The target is an ADF-H domain-containing protein from Dinophyceae.

Target sequence: MAVSGVKVDDTCLEAYTEIKMGKKLRFVLFKIEDKTNIVVERKEEKTDGSTGWDAFVEAVPDAEPRYALIEVDYKTEDGRDQSKLTFVFWSPDDGPVKEKMLYASTKDTIKKKFTGIMKEVQANDKGDLEYKNILELMLRK

Starting binder sequence: GLVDKIIAKIEEALSVVKEPEPDPERIYRLMVQAFDLAELAGLSKKTVKKLFKLALKLIDLKASKEEKIEATKKAIELMKEVKNN

A model of the two together, with the target as the first chain:
Amino acid sequence: MAVSGVKVDDTCLEAYTEIKMGKKLRFVLFKIEDKTNIVVERKEEKTDGSTGWDAFVEAVPDAEPRYALIEVDYKTEDGRDQSKLTFVFWSPDDGPVKEKMLYASTKDTIKKKFTGIMKEVQANDKGDLEYKNILELMLRK
Amino acid sequence: GLVDKIIAKIEEALSVVKEPEPDPERIYRLMVQAFDLAELAGLSKKTVKKLFKLALKLIDLKASKEEKIEATKKAIELMKEVKNN
């Protein structure tokens, strides 16, 4: 239980298992419902020939925080295909401060449920979510 | 005024941070109340963003007591600057 009193709904761990093990999902969005529970808001499947990154950026609300899991596909500098399951904390600068505080205080509670996360990204505007910036993070050690 | 009330809430949060076993829920609630007052006071977006960044340190369970005290003092200084302008 987070300091805010928010709990993680069991469906969040189910969605985590699904994206981690099932390899069919591109991303999962989570939100805090009624200041009481983190719930699954949306699941998006992979599409052949697409990174799905544009769909993910479109799916996050402009001015509301969210958590997300996304399977980031990329090529290494030597051309090998790689994937990293990435936790995204979307905390938009234009979002309501009390909502941002609620999500910030709850973040570690949900993250600790997701033991196989390879990267964590905090994004405060849609520029932080430009694919070139994400690719840079994936290629760093 | 409203700014004085914001300062009072942050000073109360400083007192809680300094306790031997600080209550993190009480710190969280005091800062929520400070932001309610900041909205009523009509503080600029820039000022609210600065206060928010400092509040993140206060509610971070991984931050040291010393880091929380410093952030709280900076928040008080920020509000005193607002009051004088």
């Amino acid at each position: 239980m987070a300091v805010s009193g928010v709990k993680v709904d069991d469906t969040c761990l189910e969605a985590y298992t699904e994206i981690k093990m099932g390899k069919k999902l591109r991303f999962v969005l989570f939100k805090i419902e009624d200041k009481t529970n983190i719930v699954v808001e949306r699941k998006e499947e992979k599409t052949d020939g697409s990174t799905g990154w544009d769909a993910f950026v479109e799916a996050v609300p402009d001015a509301e925080p969210r958590y997300a899991l996304i399977e980031v596909d990329y090529k290494t500098e030597d051309g090998r295909d790689q994937s990293k399951l990435t936790f995204v904390f979307w905390s938009p600068d234009d979002g309501p401060v009390k909502e941002k505080m609620l999500y910030a205080s709850t973040k570690d509670t949900i993250k600790k449920k997701f033991t196989g996360i390879m990267k964590e990204v905090q994004a405060n505007d849609k520029g932080d979510l430009e694919y070139k910036n994400i690719l840079e993070l994936m290629l760093r050690k | 005024g409203l700014v004085d009330k914001i300062i009072a809430k942050i000073e109360e949060a400083l007192s809680v941070v300094k306790e031997p076993e600080p209550d993190p829920e009480r710190i969280y609630r005091l800062m929520v109340q400070a932001f309610d007052l900041a909205e009523l006071a009509g503080l600029s977006k820039k000022t609210v963003k600065k206060l928010f960044k400092l509040a993140l340190k206060l509610i971070d369970l991984k931050a040291s007591k010393e880091e929380k005290i410093e952030a709280t003092k900076k928040a008080i200084e920020l509000m005193k600057e607002v009051k004088n302008n």

Every structure and outcome described here is a computed prediction, and none comes from a measurement.

## Candidate 1: A55->F

Binder residue A55, in helix 3, has no steady contact with the target. With A55->F, predicted affinity is higher, and the candidate becomes the working design. The new ring lies against target M101, probably filling space that a methyl group cannot. Other contacts shift too: binder Y28 trades target M101 for V3, and binder I59 reaches target A104.

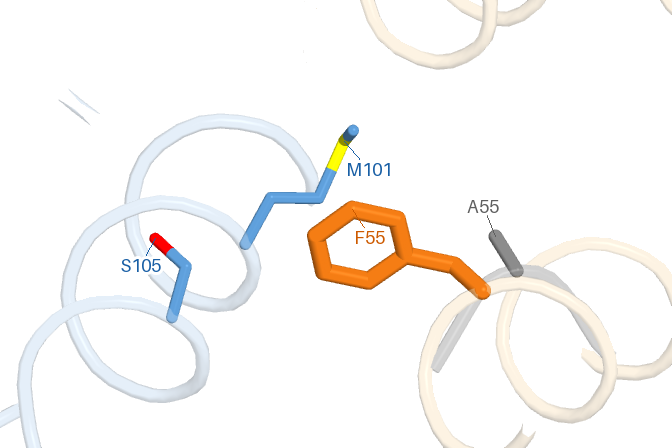
A55->F beside target M101 and S105, with the old side chain in gray, the new one in orange and target residues in blue. Here and below, any dashes link polar atoms that lie close in one sampled model; only those that persist from model to model count as bonds in the text.

## Candidate 2: F52->L

F52->L replaces a helix 3 ring that rests on target K100 and M101. The candidate ranks lower than the working design, so F52 stays. Leucine touches target V97 instead. Both side chains are hydrophobic, which suggests that the size or flat shape of the ring matters.

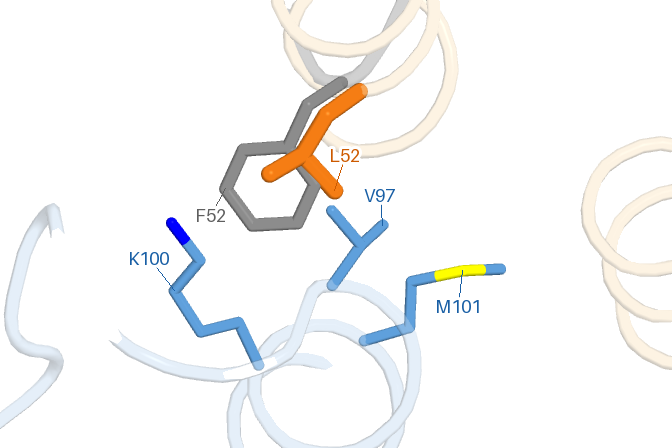
F52->L with target V97, K100 and M101.

## Candidate 3: E39->Y

In binder helix 2, E39 only grazes target K98. E39->Y scores far below the working design and is discarded. Tyrosine finds no steady partner on the target. The glutamate may attract the positive lysine even from a distance, a contribution that a neutral ring would lose.

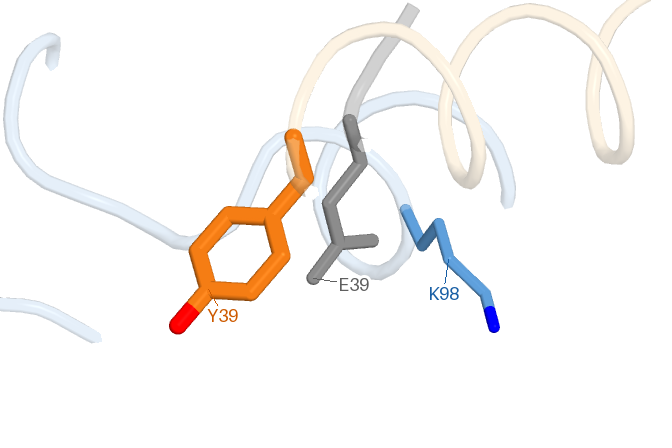
E39->Y near target K98.

## Candidate 4: F52->H + F55->A

F52->H + F55->A changes two helix 3 rings: F52 contacts target K100 and M101, and F55 also meets M101. Predicted affinity is much lower, and both phenylalanines stay. The model cannot place this binder reliably, so its contacts are unknown. A more polar ring and a small alanine plausibly offer too little hydrophobic surface.

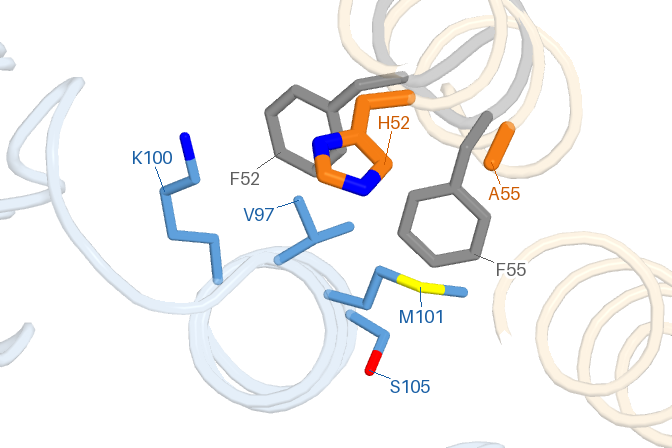
F52->H + F55->A, overlaid on the earlier design's pose, with target V97, K100, M101 and S105.

## Candidate 5: Y28->W + D36->Q

In helix 2, binder Y28 lies against target V3, S4 and S105, while binder D36 forms a salt bridge with target K98. Y28->W + D36->Q ranks far lower and is dropped. Tryptophan keeps those neighbors and adds a hydrogen bond to S105, but glutamine hardly reaches K98, and binder I59 leaves S105. The missing charge pair is a likely cost, though the larger ring may share the blame.

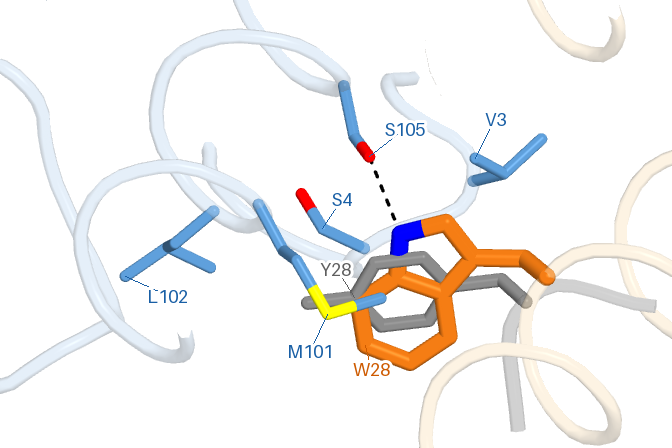
Y28->W among target V3, S4, M101, L102 and S105.

## Candidate 6: Y28->T + E39->I

Y28->T + E39->I puts branched side chains in place of the ring on target V3, S4 and S105 and the acid near target K98. The pair scores far below the working design, which stands. No dependable bound structure emerges. Lost ring packing and lost charge attraction could both contribute.

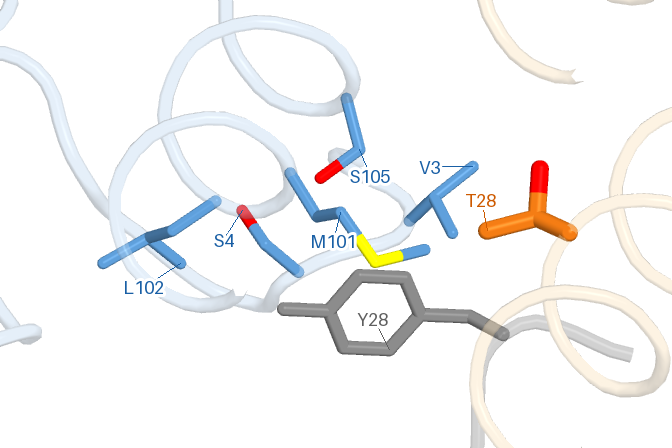
Y28->T with target V3, S4, M101, L102 and S105.

## Candidate 7: E25->Q + L61->A

Binder E25, in helix 2, brushes target V3, and binder L61, in a loop, contacts target D108. E25->Q + L61->A ranks higher, and both mutations enter the working design. Glutamine settles against V3, alanine makes no steady target contact, and binder D36 adds packing against target K98. A neutral amide may suit the nonpolar valine better than an acid does, but neither mutation is tested alone.

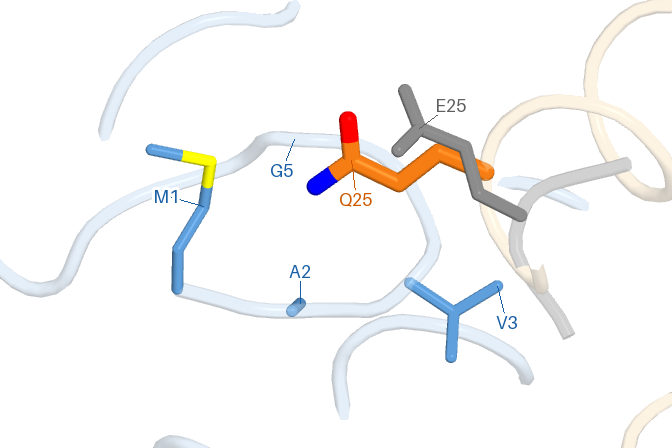
E25->Q beside target M1, A2, V3 and G5.

## Candidate 8: Y28->I + F52->L

Y28->I + F52->L makes two aromatic residues aliphatic. The tyrosine touches target V3, S4 and S105, and the phenylalanine now covers target V97, K100 and M101. Predicted affinity is far lower, so both rings are retained. Isoleucine holds only V3. Leucine keeps its predecessor's partners, although binder F55 loses M101. Since leucine alone was already unfavorable, the reduced reach at position 28 probably adds to an existing cost.

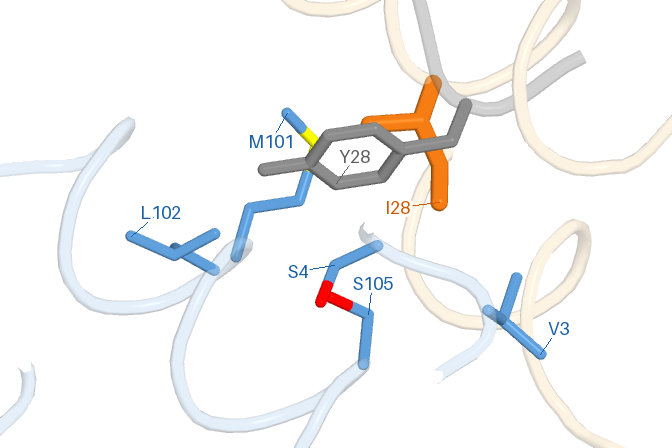
Y28->I with target V3, S4, M101, L102 and S105.

## Candidate 9: M31->Q + F35->Y

On binder helix 2, M31 skims target M101, and F35 sits against target V97 and M101. M31->Q + F35->Y scores far below the working design and is set aside. Glutamine remains marginal, while tyrosine adds target K98 and binder D36 loses its packing there. Both mutations bring polar groups to a hydrophobic patch, where shedding water may cost more than the new contacts repay.

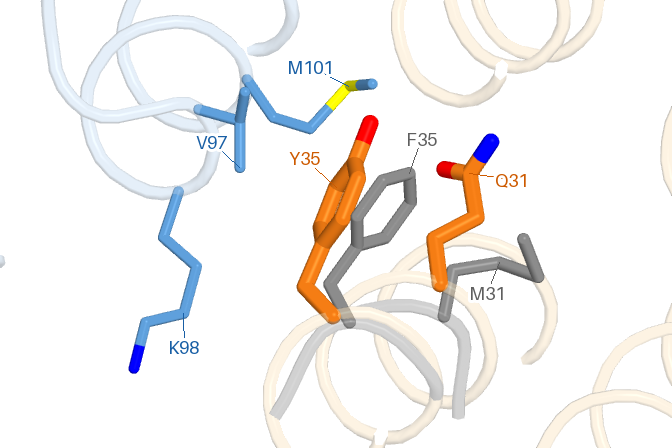
M31->Q + F35->Y facing target V97, K98 and M101.

## Candidate 10: D36->E + F55->L

D36->E + F55->L lengthens the acid paired with target K98 and shrinks the side chain on target M101. This candidate ranks much lower and is not kept. Glutamate preserves both the salt bridge and the packing, whereas leucine has no steady target contact. Loss of the ring is the more visible explanation, though a cost from the longer acid cannot be excluded.

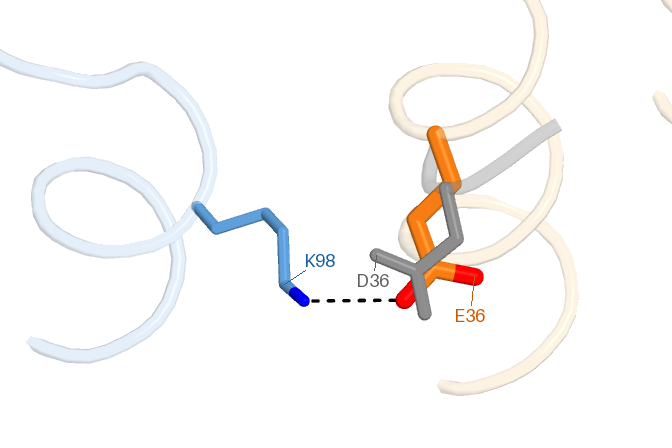
D36->E beside target K98.

## Candidate 11: F35->W + F52->M

Binder F35 and F52 both touch target V97 and M101, and F52 also reaches target K100. With F35->W + F52->M, predicted affinity is much lower, and the working design is unchanged. Tryptophan contacts target V97 and K98, and methionine contacts V97 and K100. Neither holds M101, and binder L56, which now touches it, apparently cannot compensate.

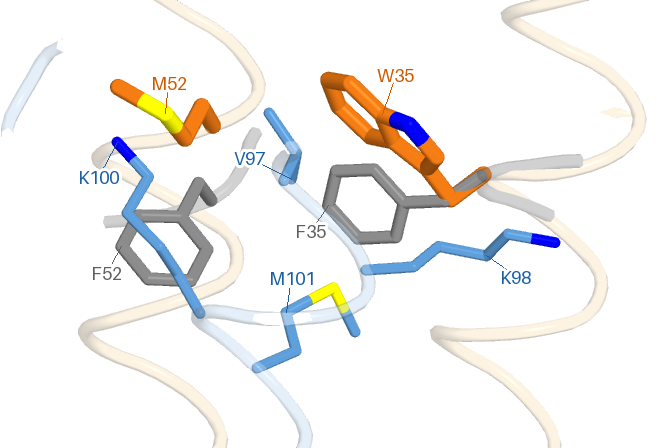
F35->W + F52->M with target V97, K98, K100 and M101.

## Candidate 12: E39->Y + I59->M

E39->Y + I59->M alters the acid near target K98 and a helix 3 residue resting on target A104 and S105. The result scores far below the working design and is discarded. Tyrosine again lacks a steady partner, and methionine retains only S105. E39->Y causes a large drop by itself, so this pair says little about methionine at position 59.

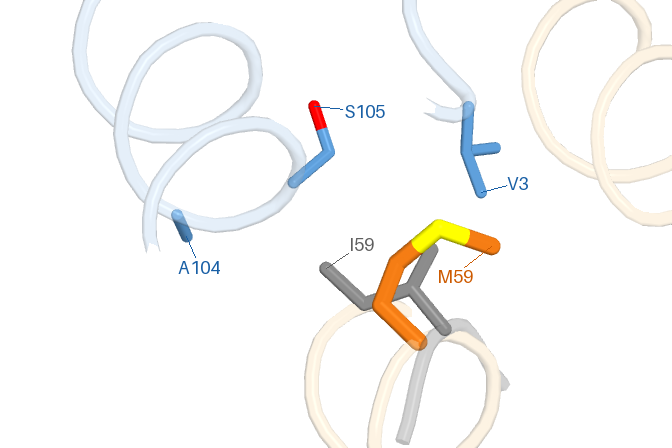
I59->M near target V3, A104 and S105.

## Candidate 13: A13->V + V32->M

Binder A13, in helix 1, makes no steady target contact, and binder V32, in helix 2, just reaches target M101. Predicted affinity is higher with A13->V + V32->M, and both are carried forward. Methionine lies against target K98 and M101. Binder M31 and I59 also close in on M101, while binder F55 now only grazes it. The longer, flexible side chain plausibly fills a gap, although V13, still without target contact, could help indirectly.

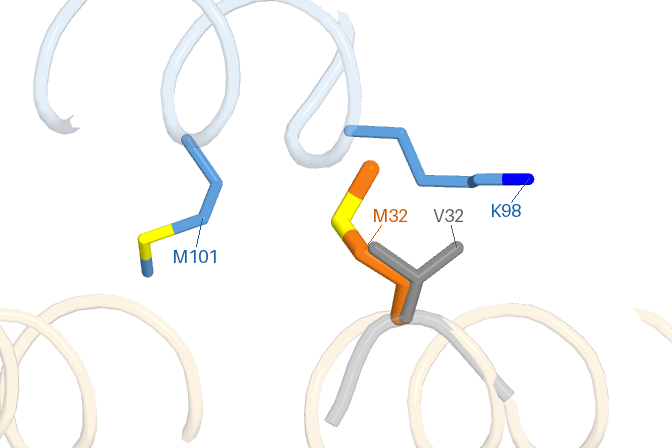
V32->M with target K98 and M101.

## Candidate 14: Y28->T + L56->Y

Binder Y28 now contacts target S4 and S105, and binder L56, in helix 3, lightly touches target M101 and A104. Y28->T + L56->Y ranks far lower and is dropped. Threonine touches target V3 and S4 and hydrogen-bonds to the V3 backbone, while the new tyrosine meets A104. Nearby binder residues gain contacts with the target's N-terminal loop, but these may not replace a ring that spans from that loop to S105.

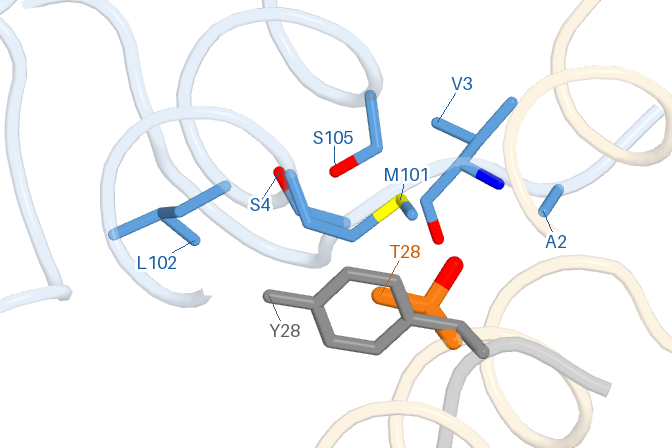
Y28->T among target A2, V3, S4, M101, L102 and S105.

## Candidate 15: M32->D + F35->Y

M32->D + F35->Y changes two residues that contact target K98 and M101, with F35 also on target V97. The candidate scores far below the working design, and neither mutation stays. Aspartate forms a salt bridge with K98 and still touches M101, and tyrosine keeps the ring's partners. The likely penalty is placing a charge and a hydroxyl against nonpolar surface, which a new salt bridge need not offset.

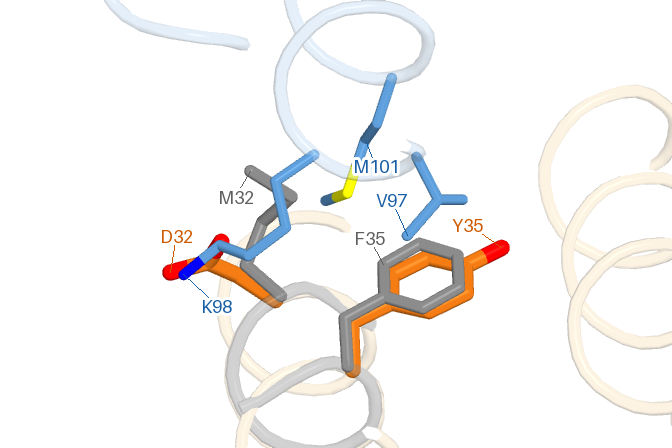
M32->D + F35->Y facing target V97, K98 and M101.

## Candidate 16: P24->K + V48->E

Binder P24, in helix 2, rests on target V3, and binder V48, in helix 3, on target V97. P24->K + V48->E ranks about level with the working design, which is retained. Lysine maintains the V3 contact, while glutamate only skims V97. These positions appear tolerant of charge, unless the two effects cancel.

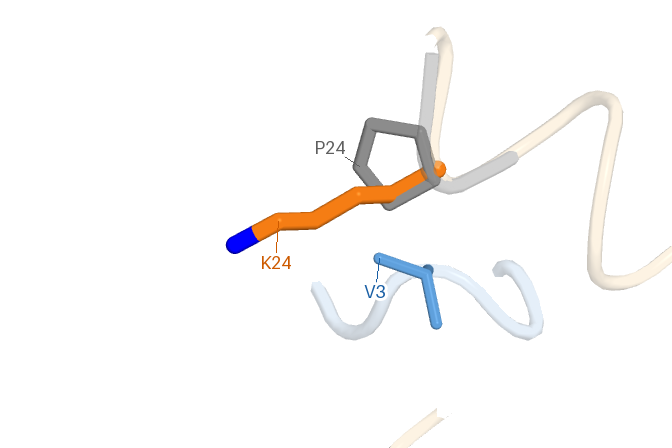
P24->K beside target V3.

## Candidate 17: M32->R + I59->Y

M32->R + I59->Y replaces the methionine on target K98 and M101 and the isoleucine on target M101, A104 and S105. Predicted affinity is far lower, and the pair is rejected. Arginine makes only glancing contacts, and tyrosine touches target V3 and S105, leaving M101 and A104. Repulsion between arginine and K98 and poorer coverage of M101 are both plausible causes.

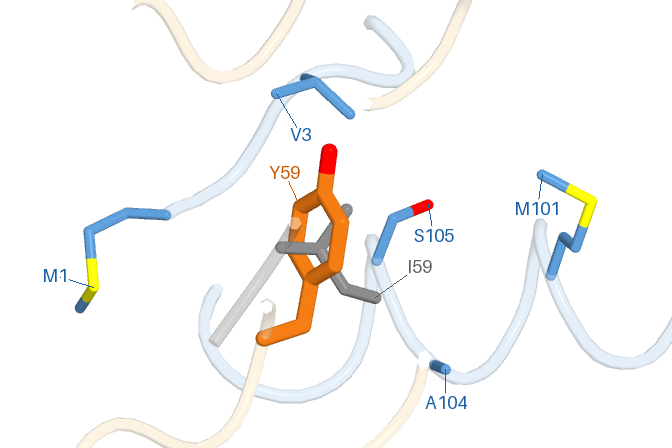
I59->Y with target M1, V3, M101, A104 and S105.

## Candidate 18: D36->L + F55->Y

Binder D36 pairs with the charge of target K98, and binder F55 is in slight contact with target M101. D36->L + F55->Y ranks much lower and is not adopted. Tyrosine presses against M101, but leucine has no steady target contact. As in candidate 5, a large drop accompanies loss of the salt bridge, which suggests that it matters without isolating its effect.

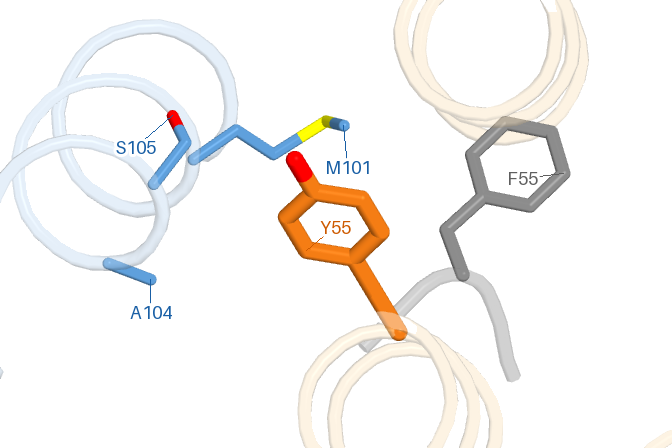
F55->Y near target M101, A104 and S105.

## Candidate 19: Y28->W + F55->M

Y28->W + F55->M enlarges the ring on target S4 and S105 and replaces the ring grazing target M101. The candidate scores below the working design, so neither mutation is kept. Tryptophan spreads across target V3, S4, M101, L102 and S105, methionine stays marginal, and binder Q25 loses V3. The contacts do not readily explain the drop.

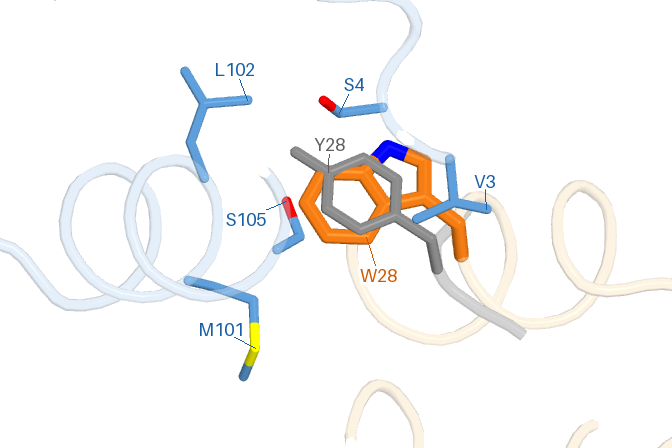
Y28->W with target V3, S4, M101, L102 and S105.

## The final design

The best design is candidate 13, which ranks far higher than the start and has a confidently predicted interface. It carries A13->V + E25->Q + V32->M + A55->F + L61->A.

Final binder sequence: GLVDKIIAKIEEVLSVVKEPEPDPQRIYRLMMQAFDLAELAGLSKKTVKKLFKLFLKLIDAKASKEEKIEATKKAIELMKEVKNN

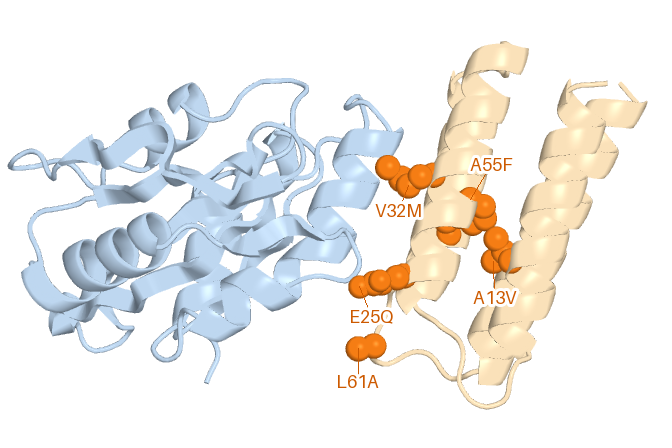
The whole final complex, with the target in pale blue, the binder in pale orange and side chains that differ from the start as orange spheres.

## What the target wants from a binder

The predictions favor hydrophobic cover for target M101 and its helical neighbors, supplied by binder helices 2 and 3. Phenylalanines at 35 and 52, methionines at 31 and 32, and isoleucine at 59 form this cover. Single mutations support phenylalanine over leucine at 52 and over alanine at 55, even though F55 ends with only slight contact. Preferences at the other covering positions rest on paired mutations and are less certain.

Around this patch, the predictions favor tyrosine at binder position 28, spanning target S4 and S105, and negative charge near target K98, from binder D36 and E39. Binder P24 and Q25 rest on target V3, binder V48 meets target V97, and binder K49 forms a salt bridge with target D94. Positions 24 and 48 seem the most open to change.

The predictions disfavor removing the acids at 36 and 39, adding polar or charged groups at 31, 32 and 35, and exchanging the rings at 28, 35, 52 and 55 for the smaller or larger side chains tried. An added hydrogen bond, salt bridge or broader contact does not by itself mean higher predicted affinity.